# Fitting an antibody to a charged face of ribosome hibernation promotion factor

This site on ribosome hibernation promotion factor posed a problem of mixed chemistry. Its helices presented lysine, arginine, glutamate and aspartate side chains, interspersed with nonpolar ones and flanked by strands and loops. Covering such a surface strips water from charged groups, and a binder has to repay that cost.

Target sequence: MQIEISTRHGELSAAQQKYLSDKAEKLTKFGRLMAIEIAVAHEKNAWDVEILVSAEHKHDFVAREVGPTPEAATDQCLHKIENQLRRYKEKSQNHKGDVPQGGYPSRSGDQAQPGEPS

Starting antibody Fv: VH: QVQLQESGAGLVKPSETLSLTCGVAGGSISDYHYSWIRQPPGKGLEWIGEIYPGGSTDYNPSLKSRVTISVDTSKSQFSLKLSSVTAADTAVYYCARIEFGDGFGPISVYWGQGTLVTVSS VL: DIQMTQSPSILSASVGDRVTITCRASQSIDNDLAWYQQKPGKAPTLVIYDASNLYSGVPSRFSGTESGTEFTLTISSLQPDDFATYYCQQFYDDTLTFGQGTKLEIK

The predicted pose of the binder on its target:
Amino acid sequence: MQIEISTRHGELSAAQQKYLSDKAEKLTKFGRLMAIEIAVAHEKNAWDVEILVSAEHKHDFVAREVGPTPEAATDQCLHKIENQLRRYKEKSQNHKGDVPQGGYPSRSGDQAQPGEPS
Amino acid sequence: QVQLQESGAGLVKPSETLSLTCGVAGGSISDYHYSWIRQPPGKGLEWIGEIYPGGSTDYNPSLKSRVTISVDTSKSQFSLKLSSVTAADTAVYYCARIEFGDGFGPISVYWGQGTLVTVSS
Amino acid sequence: DIQMTQSPSILSASVGDRVTITCRASQSIDNDLAWYQQKPGKAPTLVIYDASNLYSGVPSRFSGTESGTEFTLTISSLQPDDFATYYCQQFYDDTLTFGQGTKLEIK
């Protein structure tokens, strides 16, 4: 799994790059992620951060936020990404059968089969 | 398939640093999450901390000021250092590998056999 | 931090009994919970993952269920090999908290 940070405008210190990388890595507790791409831009007095998370089976999750620091904007993005990942987990792990598997595309059958486990 | 083995000194003097390593066989060490857990004799399990595939760590808040977990990928090992130990740190220490599946959350946990560390003068 | 409260602390039962062990989380943790079995002098072994999924090689008499913040491990017909201490662990936040354990002993 690769975490890549890019800047279009402005610069990140080594400490800021480490902060962003360490925070983004915490997403790996949600399963097998293939890549995390963090795009950063500093324009006027604001930082624009976009995070793209690529999971197995070509599922992608994206968030974009603007904040007073790259750390703040990144934290907001990661919160949104975490919420998307948890919702995806709930839909893919639904064992009760009647709830649609959601709008996420599936190539491997990650959509839960309706089941009668009890 | 995966095998984890704790090693290190079984006796540590008070105020010194407890140091353990976990050897990992049966896969790349950098692809997984690893934890240290301890169990005082006759007591329950206590999570010490976790190291992420990229080297980031999370620690039990009650131990955080004394704990360091690190990885040596060239030796397929990860380690625990616990500084300023007292008799309260006497426990069996376990290393573990946590696997997360496509649906998130752990799908398996592999434990080492454990090693007793006694803190005594 | 998320606290995991197990009950009972000690459970006495006979071979053939149906037994239940409960773990309650101090907040919602979705299904991010595992159950472990630990026999004296041994490392814990995984029994249930994701609150309800039986780990490979574990007998089918073990099952896990969840309702809100309450998680239950059930053994449908207790066997001699099942006398052990059982722990839950949450994986929802960054602290990975264990319950305090339930000792299942022969009556």

Every structure described here was modelled, and every gain, loss or lack of change in binding was estimated by computation rather than measured. Antibody residues carry H: or L: for the heavy or light chain, and target residues have no prefix. Numbering runs sequentially along each chain, not by an antibody scheme. Each trial edited the baseline, the best design up to that point.

## CDR-H1 and the light-chain loops

Trial 1 made the edit H:H33N, replacing a histidine that lay against T28 and hydrogen-bonded to it. Predicted binding was reduced, and the edit was dropped. Asparagine kept the hydrogen bond but lost the packing, which suggested that the ring supplied a fit that a polar group alone could not.

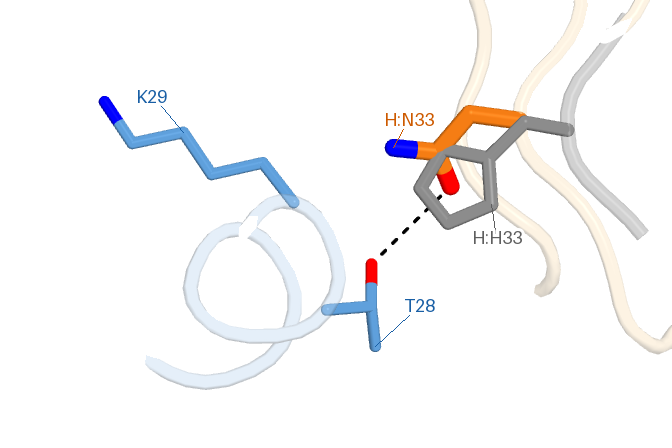
H:H33N is shown near T28 and K29, with the old side chain in gray, the new one in orange and target residues in blue. Here and below, any dashes link polar atoms that lie close in one sampled model; a bond that most other predictions lack is treated as absent in the text.

In trial 2, L:D30T replaced an aspartate that formed a salt bridge with R86 but also sat near the negative charge of E90. Predicted binding was essentially unchanged, so the baseline stood. Threonine only grazed R86. Losing an attraction and relieving a repulsion may have roughly cancelled.

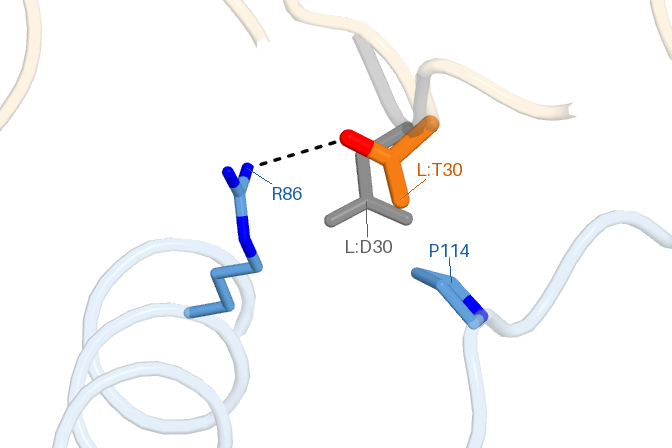
L:D30T is shown with R86 and P114, with the old binder overlaid on the new pose.

Trial 3, L:D50S, changed an aspartate in marginal contact with Q93. The variant was predicted to bind about as tightly as the baseline and was not kept. Serine likewise just brushed Q93, while the backbone of L:D93 gained a hydrogen bond to K29. Neither side chain seemed to contribute much in this pose.

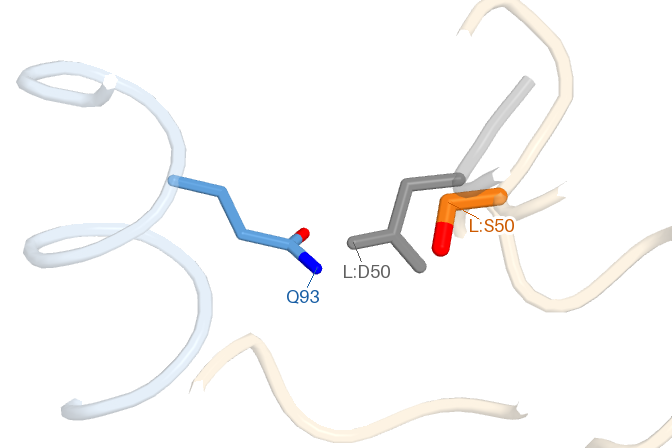
L:D50S is shown beside Q93.

## Glycines in CDR-H2 and CDR-H3

Trial 4 introduced H:G54L at a glycine whose backbone hydrogen-bonded to E25. This design was predicted to bind more tightly and became the baseline. Leucine preserved that bond and settled against M1, I3 and E25. The pose shifted, with H:E99 gaining a salt bridge to R32 and H:F104 leaving L85 and K89. The likely benefit was burial of the nonpolar surface of M1 and I3, which glycine had no side chain to cover.

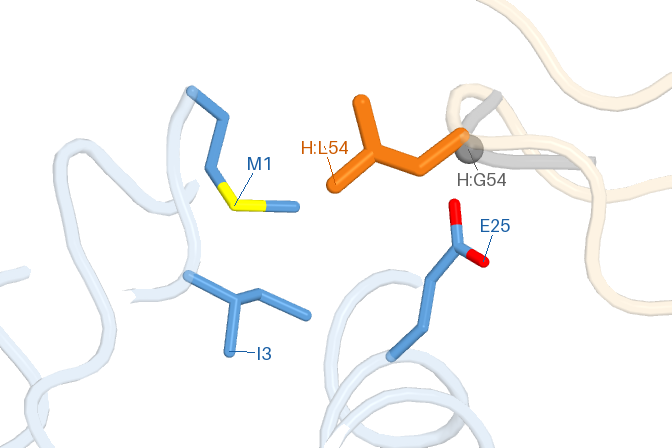
H:G54L is shown with M1, I3 and E25.

In trial 5, H:G103I replaced a glycine joined to F30 by a hydrogen bond between their backbones. Predicted binding improved, and the edit joined H:G54L in the baseline. The pose moved again, bringing isoleucine against target residues L33, A55 and F61 and breaking the bridge between H:E99 and R32. Shielding this hydrophobic cluster from water probably outweighed the lost polar contacts.

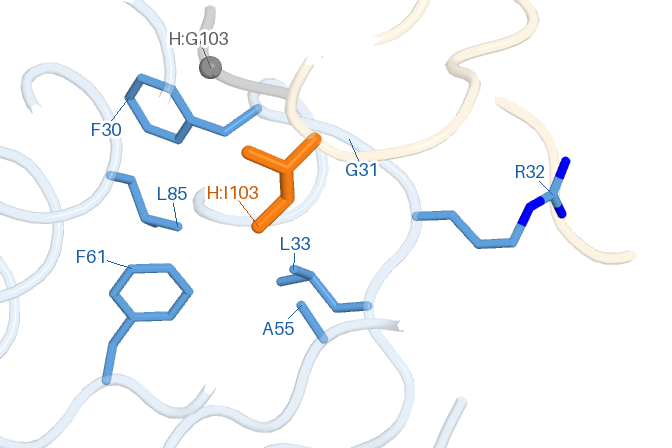
H:G103I is shown with target residues F30, L33, A55, F61 and L85, with the old binder overlaid on the new pose.

## Heavy-chain contacts around E25 and T28

Trial 6, H:L54R, exchanged the leucine that rested on M1, I3 and E25. The result was weaker predicted binding, so leucine stayed. Arginine retained the I3 and E25 contacts, including the backbone bond, but no longer covered M1. Elsewhere, H:S56 lost its hydrogen bond to D22, while H:D58 and H:F104 gained packing against K26 and Q93, respectively. Although E25 was close, no salt bridge appeared, and a charged tip seemed a poor match for the nonpolar patch.

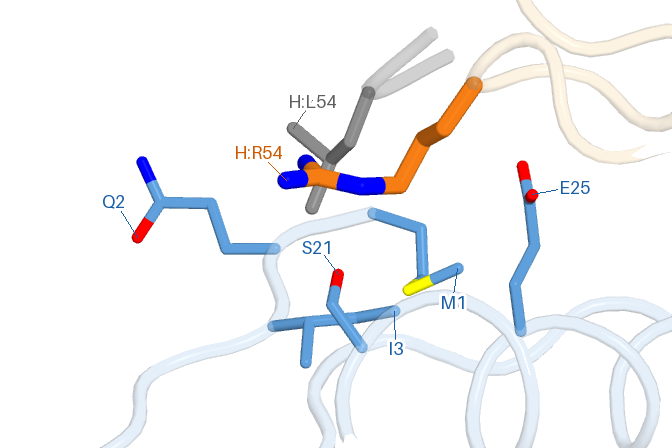
H:L54R is shown with M1, Q2, I3, S21 and E25.

Trial 7 made the edit H:Y52W, where tyrosine lay across E25 and K26. The variant was predicted to bind more weakly and was set aside. Tryptophan kept those contacts and reached K29 too, while L:D94 gained a salt bridge to K26 and L:D30 pressed against R86. However, hydrogen bonds from H:S56 to D22 and from H:D102 to the target's H57 disappeared. The larger ring may have disturbed the surrounding polar fit by more than its extra contact repaid.

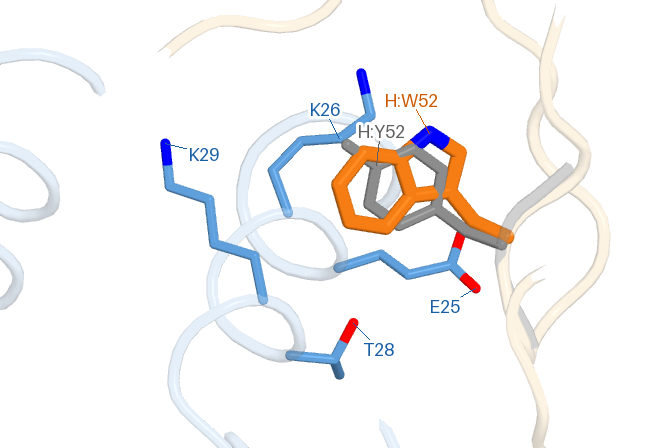
H:Y52W is shown with E25, K26, T28 and K29.

In trial 8, H:H33D replaced the histidine that both packed against and hydrogen-bonded to T28. Predicted binding fell sharply, and histidine was retained. Aspartate scarcely reached T28, and new packing of H:D58 against K26 and L:D50 against K89 did not compensate. The short carboxylate probably gave up the ring's fit while bringing an unpaired charge to the interface.

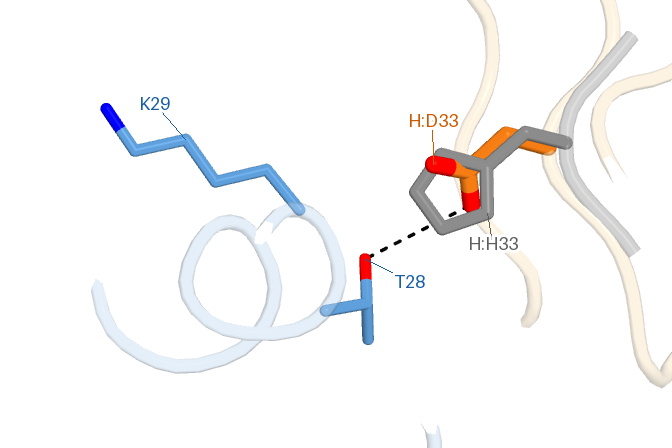
H:H33D is shown with T28 and K29.

## Side chains facing the target's strands

Trial 9, H:I103V, removed one carbon from the isoleucine touching target residues L33, A55 and F61. Predicted binding was reduced, leaving the baseline as it was. Valine leaned on Y88 instead, H:F100 lost contact with G31, and H:D58 gained packing against K26. Both side chains are branched and nonpolar, so isoleucine's longer reach was the likely difference.

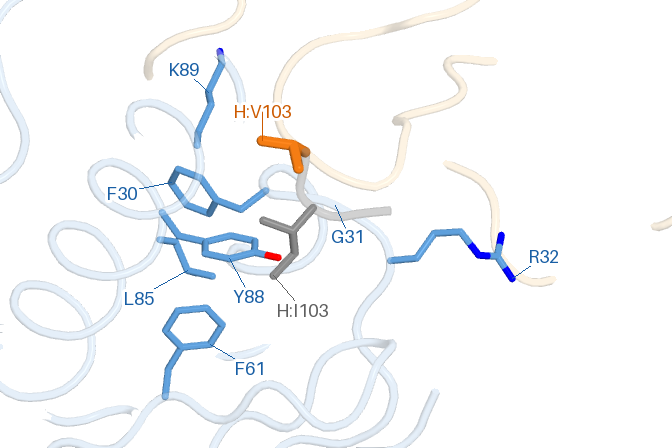
H:I103V is shown with F30, G31, F61, L85 and Y88.

Trial 10 applied H:L54Y to the leucine spanning M1, I3 and E25. This design was predicted to bind much more weakly and was discarded. Tyrosine kept the M1 and E25 contacts and hydrogen-bonded to the M1 backbone, but it lost I3. The pose shifted, and H:H33 met K29. Taken with the glycine and arginine results, this suggested that the patch suited an aliphatic side chain able to cover M1 and I3 together.

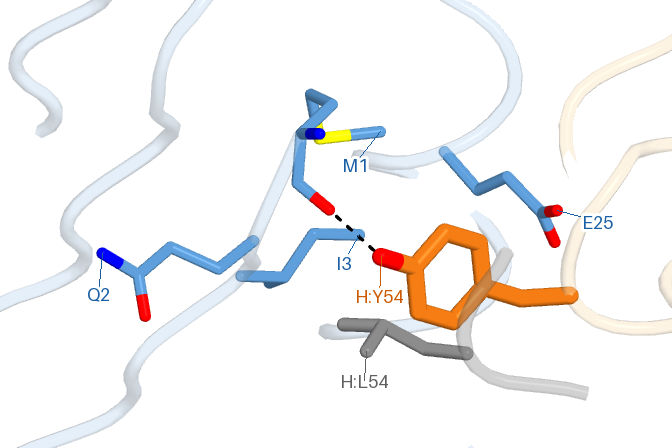
H:L54Y is shown with M1, Q2, I3 and E25.

## Charge and shape in the heavy-chain loops

In trial 11, H:D58Y replaced the aspartate that formed a salt bridge with K26. A large reduction in predicted binding followed, so aspartate remained. In a shifted pose, tyrosine lay along K26 and hydrogen-bonded to the D22 backbone. These neutral contacts apparently could not substitute for an opposite charge beside the lysine.

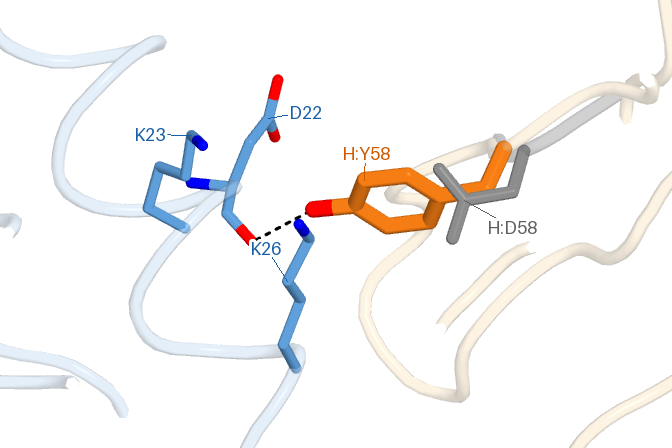
H:D58Y is shown with D22, K23 and K26.

Trial 12, H:P106D, changed a CDR-H3 proline that had no persistent contact with the target. Predicted binding improved, and the edit entered the baseline. Aspartate made no lasting contact either, but the pose shifted. H:P53 met T28, H:D102 met G31, and the backbones of H:I103 and F30 formed a hydrogen bond. Meanwhile, H:F100 left K29 and G31, and H:S56 lost its hydrogen bond to D22. Direct contacts did not explain the gain, although removing proline's backbone constraint may have let the loop settle differently.

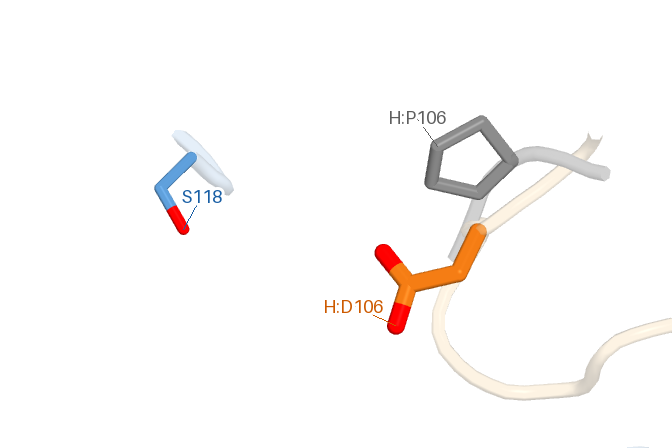
H:P106D is shown with S118.

Trial 13 introduced H:G55K at a glycine whose backbone hydrogen-bonded to E25. Predicted binding was greatly reduced, and the edit was not kept. The pose changed, leaving lysine with only glancing contacts to V62, Q84 and Q113. H:Y52 came away from E25 and K26, and H:P53 from T28. Glycine may have allowed a turn or a close approach that a long, charged side chain prevented.

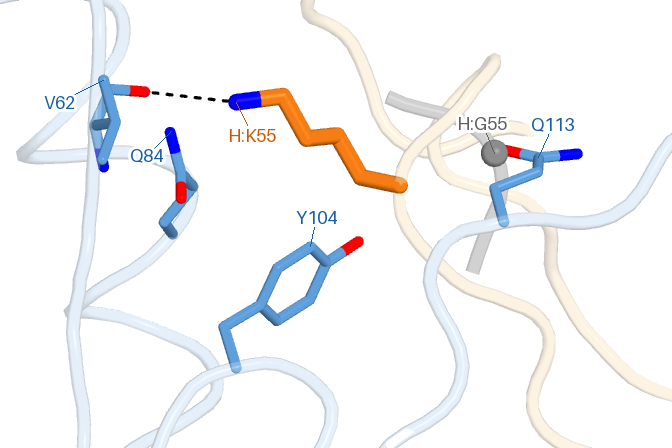
H:G55K is shown with target residues V62, Q84, Y104 and Q113, with the old binder overlaid on the new pose.

In trial 14, H:H33E replaced the histidine resting on T28 and hydrogen-bonded to it. The variant was predicted to bind more weakly, so the baseline held. Glutamate kept both interactions and added a hydrogen bond to the K29 backbone. As the pose shifted, L:D94 formed a salt bridge with K29 and H:D58 gained packing against K26. These contacts did not account for the loss. Across all the substitutions here, histidine's ring shape seemed to matter, and the acids may also have paid a price for shedding water.

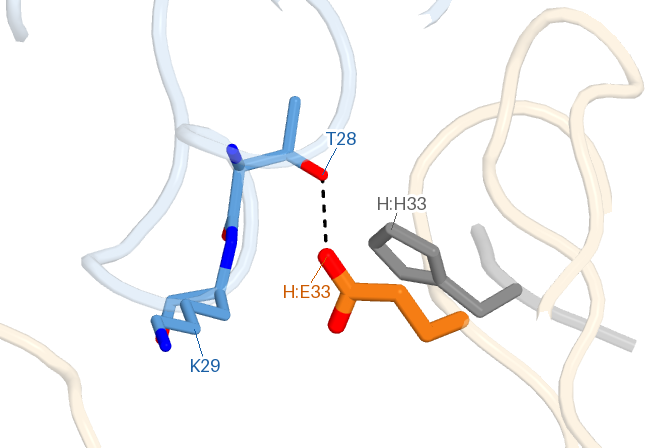
H:H33E is shown with T28 and K29.

## The whole interface

The best design carried H:G54L/G103I/P106D and an unchanged light chain. It was predicted to bind far more tightly than the starting antibody, and its interface was modelled with confidence.

Final sequence: VH: QVQLQESGAGLVKPSETLSLTCGVAGGSISDYHYSWIRQPPGKGLEWIGEIYPLGSTDYNPSLKSRVTISVDTSKSQFSLKLSSVTAADTAVYYCARIEFGDIFGDISVYWGQGTLVTVSS VL: DIQMTQSPSILSASVGDRVTITCRASQSIDNDLAWYQQKPGKAPTLVIYDASNLYSGVPSRFSGTESGTEFTLTISSLQPDDFATYYCQQFYDDTLTFGQGTKLEIK

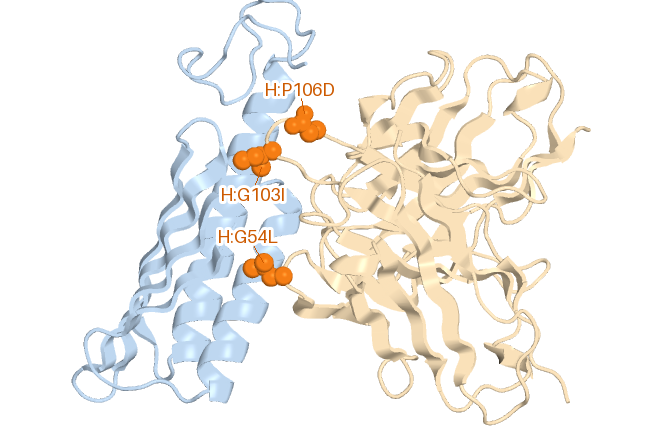
The final complex is shown with the target in pale blue, the binder in pale orange and the side chains that differ from the start as orange spheres.

The predictions favored well-fitted aliphatic side chains within a frame of polar contacts. Leucine at H:54 covered M1 and I3. Isoleucine at H:103 ended up among F30, F61, L85, Y88 and K89, while neighboring H:F104 lay against the target's A55, E56, H57, H59 and Y88. Around them, the preferred residues were histidine at H:33 for T28, tyrosine at H:52 for E25 and K26, and aspartate at H:58 for K26. Glycine at H:55 and aspartate rather than proline at H:106 were also favored, possibly for loop shape. In the light chain, L:D30 and L:D32 paired with R86 and L:D50 with K89, although replacing L:D30 or L:D50 in the starting design had made little predicted difference.

The changes to avoid, by these predictions, were arginine or tyrosine at H:54, a shorter side chain at H:103, a larger ring at H:52, a long side chain at H:55, and giving up the ring at H:33 or the charge at H:58. Added contacts alone were an unreliable guide to tighter predicted binding.